# Fitting a nanobody to an Acinetobacter LysR regulator

The surface this nanobody covers is built from helices and a short connecting loop, with acidic, basic and hydrophobic side chains all within reach. It belongs to a LysR family transcriptional regulator from Acinetobacter.

Target sequence: MSYPTAKPQWVVLVEQRIEQLGSIQKVANELGYARPSLSLALRGKYKGNTDRLEQTVMKVLGSVHCPHLNQKLSPDECINFRERDAPTQNPAEMRHWRACQQCDVACKKKKRKEIF

Starting nanobody: QVQLQESGGGLVQAGGSLRLSCTTSGFTSSNYPVSWFRQAPGEEREFVGAIGGFFGLPYYADSVKGRFTISRDNAKNTFYLQMNSLKTEDTAVYYCAASEDPYGYYDNESYLAYWGQGTQVTVSS

Predicted structure:
Amino acid sequence: MSYPTAKPQWVVLVEQRIEQLGSIQKVANELGYARPSLSLALRGKYKGNTDRLEQTVMKVLGSVHCPHLNQKLSPDECINFRERDAPTQNPAEMRHWRACQQCDVACKKKKRKEIF
Amino acid sequence: QVQLQESGGGLVQAGGSLRLSCTTSGFTSSNYPVSWFRQAPGEEREFVGAIGGFFGLPYYADSVKGRFTISRDNAKNTFYLQMNSLKTEDTAVYYCAASEDPYGYYDNESYLAYWGQGTQVTVSS
């Protein structure tokens, strides 16, 4: 608990993931960071800037609500649905793809922070 | 000083259920995770599952997923291991263990500083 005010959302997400996986090492691996660096950053004691780590955490561990599927997706899953080629051979997937092209909030980084 | 005490072990038939308790005292905060391990005779200690300190989320070894449930009661400083659909291979001494490091390794016994005495669970065919 090294943050003097409200915990940053990325810290909350990492703490939650640690509990889901049972190991800070597994979470560090998932994020592509060294465990000692992640541990220092979580405690608010990392000397360097944590902006890149925060961006990585929000990308990997953040979630967005998908209005078409009515469920939460990871940011990477949401981006993959939106950025894929139009799946013209599958009517259900084509409906999903069209919904993503007109979606104004999902996969947007600015609103994702406020959800967590 | 930190202490953990298991209880609730005993003899049960295969397919049956049993609930173990782990009562804790002496921790300086409520943010400590608690892990369960087991050890059959002649074998190394095996991770069973854990419950986190921040969110109370459980994490299970593959061998017990779907059969075992871990929960906590912060008012009683007590952690529970509910074991259902028990098999003879679940026969072991069950231990609860903890560290005061909320960012530690829940499933690695080398990182857990505090251990209970263990409670015997025997599953008969």

Every structure and binding outcome here comes from computational prediction, with nothing measured in the lab. Each round makes one mutation in the working design, the best nanobody so far, and compares the two. Residues are numbered sequentially along each chain, without an antibody numbering scheme.

## Round 1: F54R

Is the F54R variant at least as good as the working design? Yes, it is predicted to roughly match it, though a tie leaves F54 in place.

In the binder's CDR2 loop, F54 rests against target E15 while its backbone hydrogen bonds to target E19. Arginine keeps that bond and forms a salt bridge with E15, but also brings its positive charge near target K7. The attraction and repulsion may cancel.

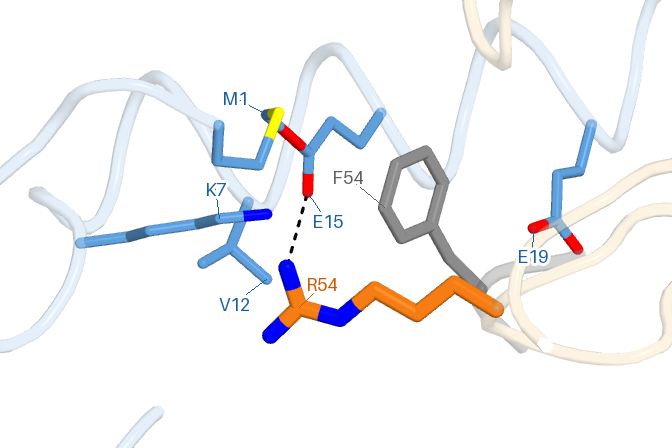
F54R near target K7, E15 and E19, with the old side chain in gray, the new one in orange and target residues in blue. Throughout, dashed lines are the polar contacts of just the one model drawn; the text follows the consensus of the predictions, so the two can differ.

## Round 2: Y59D

What should we expect from Y59D? Probably much weaker binding, so the tyrosine stays.

Y59, also in CDR2, lies against target L21 and G22 and hydrogen bonds to target K26. With aspartate, the prediction finds no reliable placement for the binder. A short, charged side chain is plausibly a poor cover for this largely nonpolar spot.

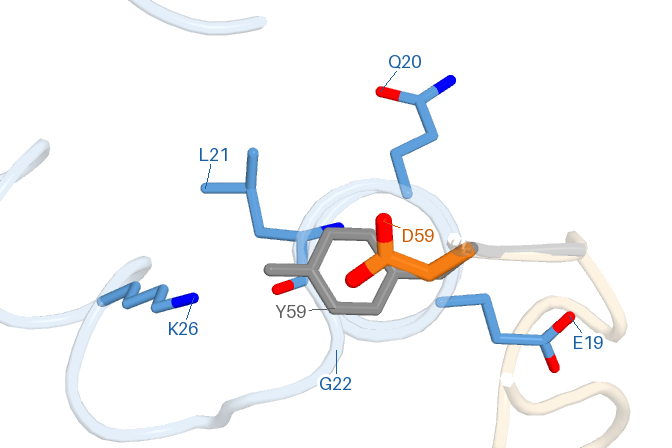
Y59D overlaid on the earlier design's pose, beside target L21, G22 and K26.

## Round 3: P58R

Is P58R a good idea or a bad one for binding? A bad one: predicted binding drops, and the mutation is set aside.

This CDR2 proline only grazes target E19, and the variant's position on the target is uncertain, so contacts don't explain the loss. Proline's rigid backbone may help shape the loop.

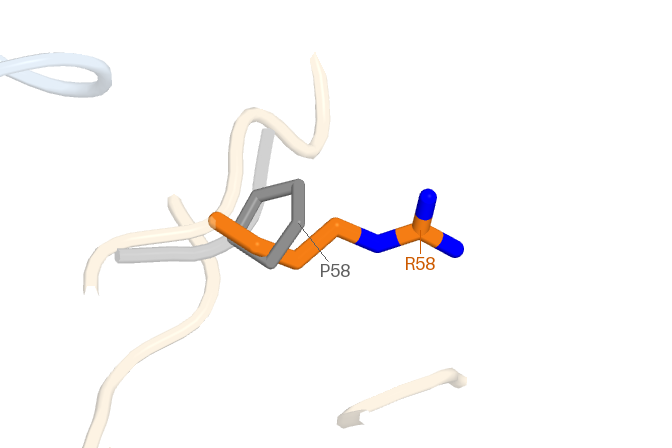
P58R overlaid on the earlier design's pose, with no target residue close enough to draw.

## Round 4: F55Q

Does F55Q meet the standard of the working design? No, it is predicted to fall short, and F55 remains.

The ring of this CDR2 residue spreads across target V12, E15, Q16 and E19, and its backbone hydrogen bonds to E19. The glutamine variant gives no trustworthy complex. Even charged and polar residues have carbon-rich stems, and a broad hydrophobic ring probably covers them better than a flexible amide does.

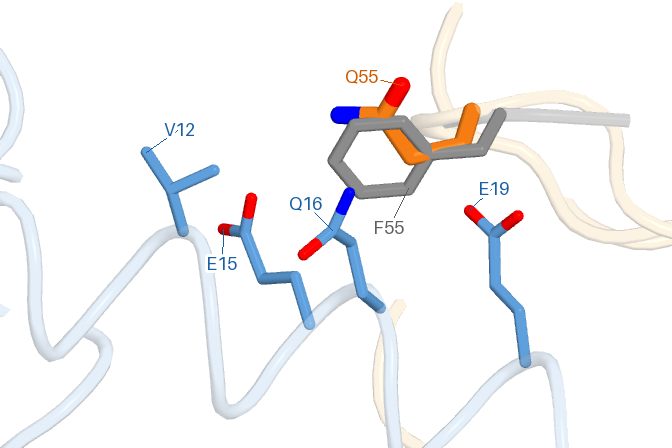
F55Q beside target V12, E15, Q16 and E19.

## Round 5: D107M

How is binding likely to respond to D107M? It probably weakens sharply, so the working design is unchanged.

D107, in the binder's CDR3 loop, forms a salt bridge with target K26. Neutral methionine cannot supply that pairing, which may be why the variant has no dependable docking arrangement.

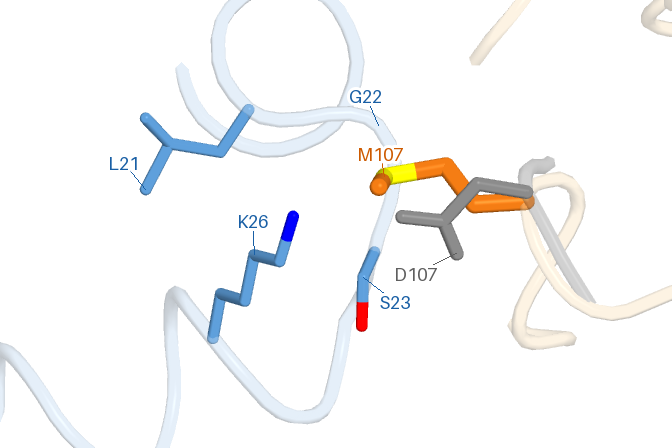
D107M superimposed on the earlier design's pose, near target G22, S23 and K26.

## Round 6: F55I

What about F55I, good move or bad? Bad; modelled binding falls, and phenylalanine is kept.

Isoleucine is hydrophobic too, yet the model cannot place this variant with confidence. Taken with F55Q, this suggests that the stretch of target helix from V12 to E19 favors the reach and flatness of a ring, beyond simple greasiness.

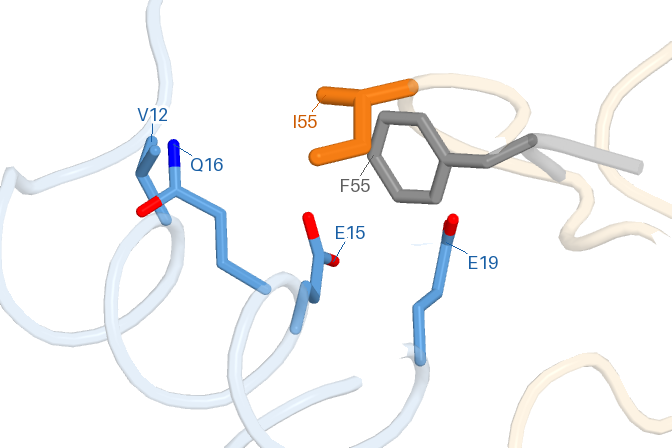
F55I alongside target V12, E15, Q16 and E19.

## Round 7: Y59M

Can Y59M keep up with the working design? Yes, the two are predicted to be about level, so Y59 holds its place.

Methionine still covers target L21 and G22. The hydrogen bond to target K26 disappears, as does the one between binder Y105 and target Q25, at little apparent cost. Set beside Y59D, this implies that nonpolar packing is the main job of position 59.

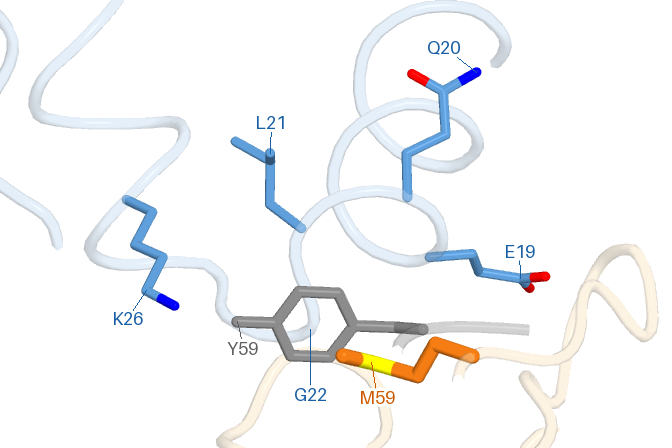
Y59M next to target L21, G22 and K26.

## Round 8: G56V

What is the expected outcome of G56V? Probably a large loss of binding, and the mutation is dropped.

G56 sits in a run of CDR2 residues, G53 through L57, whose backbone hydrogen bonds to target E19. No convincing complex emerges with valine. Glycine permits tight turns and takes little room, so a branched side chain could distort or crowd this cradle.

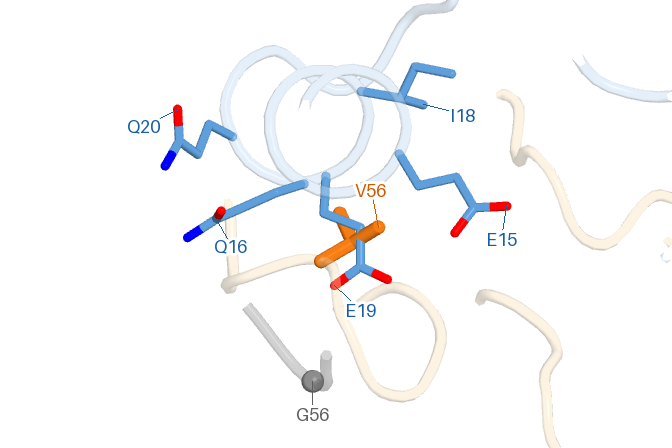
G56V laid over the earlier design's pose, near target E15, Q16 and E19.

## Round 9: D107R

Is D107R a help or a hindrance? A hindrance: computed binding declines, and aspartate stays.

The mutation replaces the negative partner of target K26 with a positive charge, and the binding geometry becomes uncertain. Losing the salt bridge is a likely cause, though the contacts don't explain why arginine costs less than methionine.

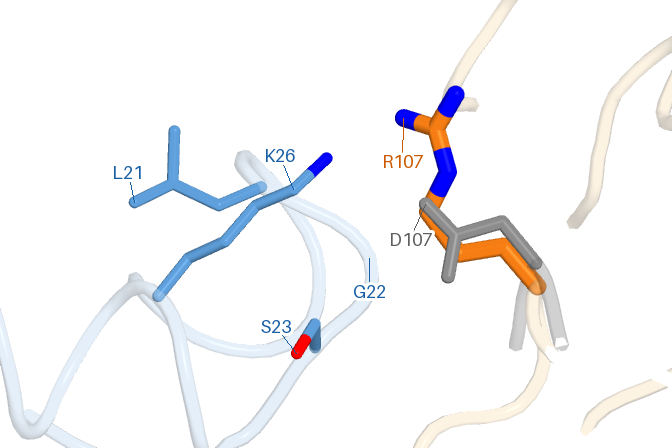
D107R placed on the earlier design's pose, beside target G22, S23 and K26.

## Round 10: F54L

Does F54L clear the bar set by the working design? Yes, it is predicted to surpass it, and it becomes the new working design.

Leucine preserves both the packing against target E15 and the backbone bond to target E19. The changes appear over in CDR3: binder G104 gains a backbone-to-backbone hydrogen bond with target I24, while binder Y105 loses its bond to target Q25 and binder Y106 loses contact with target I18. The smaller side chain may let the nanobody settle differently, but this mixed exchange doesn't clearly explain the gain.

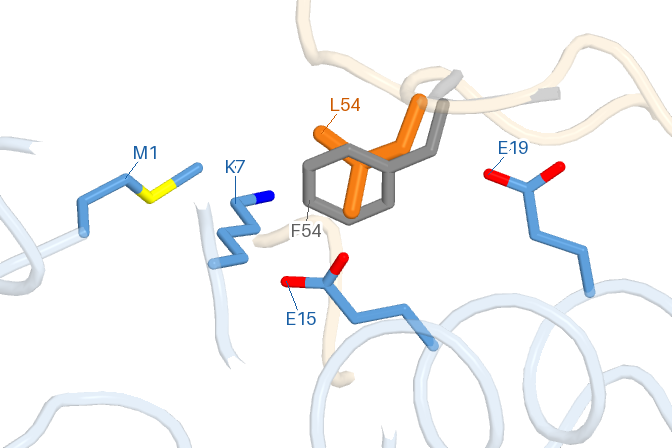
F54L near target K7, E15 and E19.

## Round 11: Y105N

What is Y105N likely to do to binding? Probably improve it, so the mutation is carried forward with F54L.

At this point, the CDR3 tyrosine leans on target I24, Q25 and R35 and hydrogen bonds to R35. Asparagine instead hydrogen bonds to target S23 and the backbone of I24 and Q25, where the target's loop enters a helix. Backbone NH groups at the start of a helix lack their usual partners, and a short amide seems well suited to meet them.

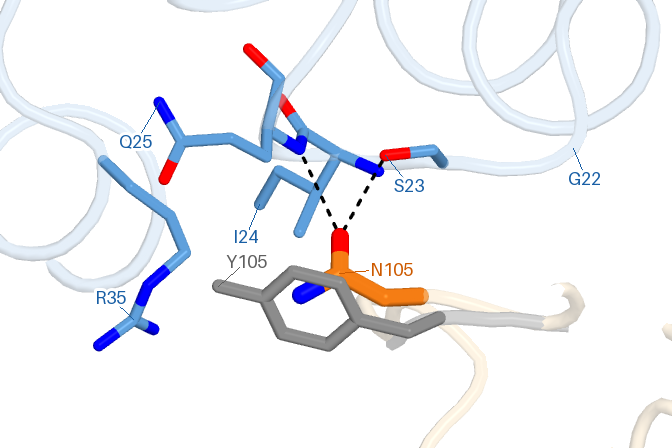
Y105N among target S23, I24, Q25 and R35.

## Round 12: N105A

And N105A, good idea or bad? Bad; predicted binding drops steeply, so asparagine is retained.

Alanine only brushes target G22 and S23, and the hydrogen bonds at the helix start are gone. Binder Y103 picks up contact with target I18, evidently too little to compensate. Asparagine's advantage therefore seems to come from its polar group, beyond merely being smaller than tyrosine.

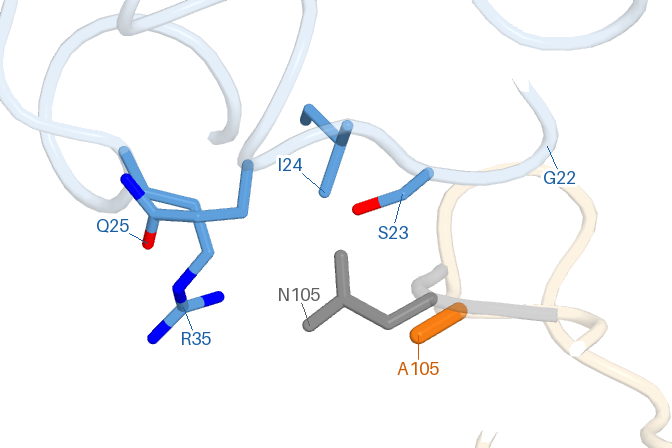
N105A beside target G22, S23, I24 and Q25.

## Round 13: Y111E

Does Y111E measure up to the working design? Yes, and its predicted binding is better still, so it joins F54L and Y105N.

Y111 in CDR3 has no consistent contact with the target. Glutamate forms a salt bridge with target R35, which probably drives the gain by giving that positive charge a partner. New packing also appears between binder Y59 and target Q20, and between binder N105 and target S23.

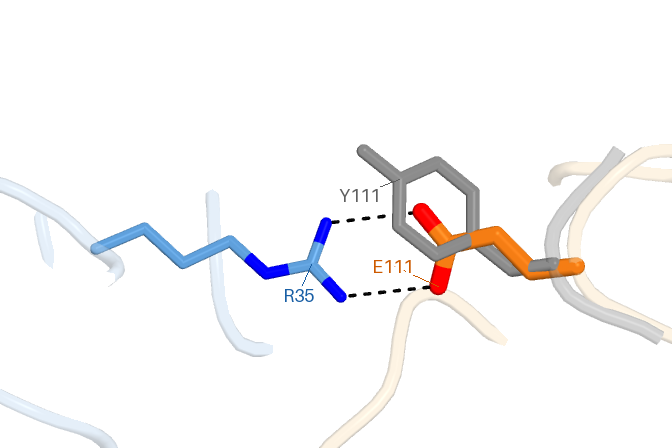
Y111E with target R35.

## Round 14: D101Q

What is the forecast for D101Q? Probably diminished binding, so D101 is kept.

This CDR3 aspartate makes a salt bridge with target R43, whereas glutamine finds no lasting partner. Packing is also lost between binder L57, Y59 and N105 and target Q16, Q20 and S23, respectively. The charge pair may help seat the wider interface.

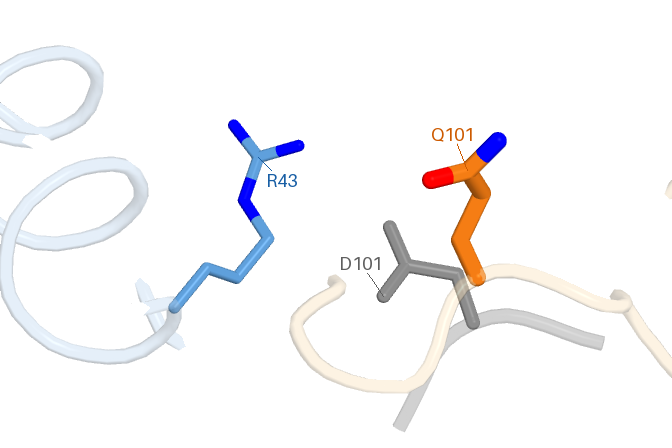
D101Q with target R43.

## Round 15: D107W

Is D107W good or bad for binding? Bad, with a large predicted drop, and it is not adopted.

Tryptophan gives up the salt bridge to target K26 and merely skims target G22 and S23. Binder L57, Y59 and Y106 also lose their packing against target Q16, Q20 and E19, respectively. Methionine, arginine and tryptophan all lack a negative charge, the simplest explanation for their shared decline.

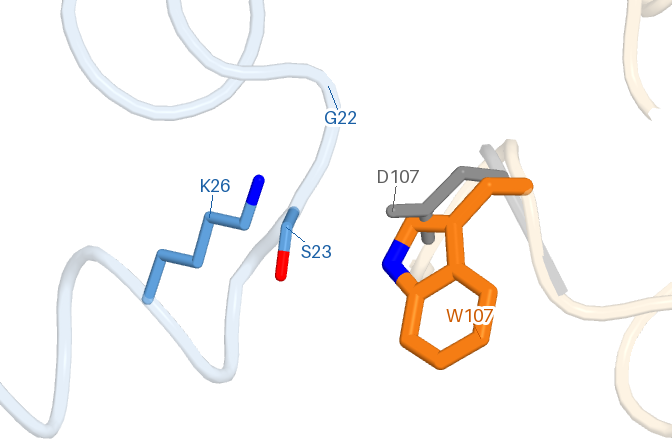
D107W near target G22, S23 and K26.

## What this target wants

The best design overall is F54L/Y105N/Y111E. It is predicted to bind far better than the start, and its interface is modelled with confidence.

Final nanobody: QVQLQESGGGLVQAGGSLRLSCTTSGFTSSNYPVSWFRQAPGEEREFVGAIGGLFGLPYYADSVKGRFTISRDNAKNTFYLQMNSLKTEDTAVYYCAASEDPYGNYDNESELAYWGQGTQVTVSS

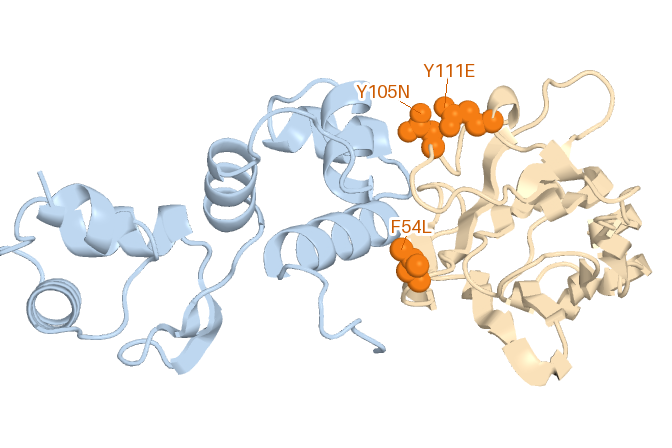
The whole final complex, with the target in pale blue, the binder in pale orange and the F54L/Y105N/Y111E side chains as orange spheres.

In CDR2, the predictions favor a backbone that cradles target E19, with glycine at binder position 56 and proline at 58. Around it they favor hydrophobic packing: leucine at 54, phenylalanine at 55 along the target helix, and tyrosine or methionine at 59 over target L21 and G22.

In CDR3, they favor acidic side chains facing the target's basic ones: binder D101 with target R43, binder D107 with target K26, and binder E111 with target R35. Asparagine at 105 suits the helix start at target S23 to Q25. Binder Y103, G104 and Y106 also make contacts, though no round tests them.

The predictions argue against removing those negative charges, replacing the ring at 55 with glutamine or isoleucine, putting aspartate at 59, trimming 105 to alanine, or disturbing the glycine and proline that appear to shape CDR2.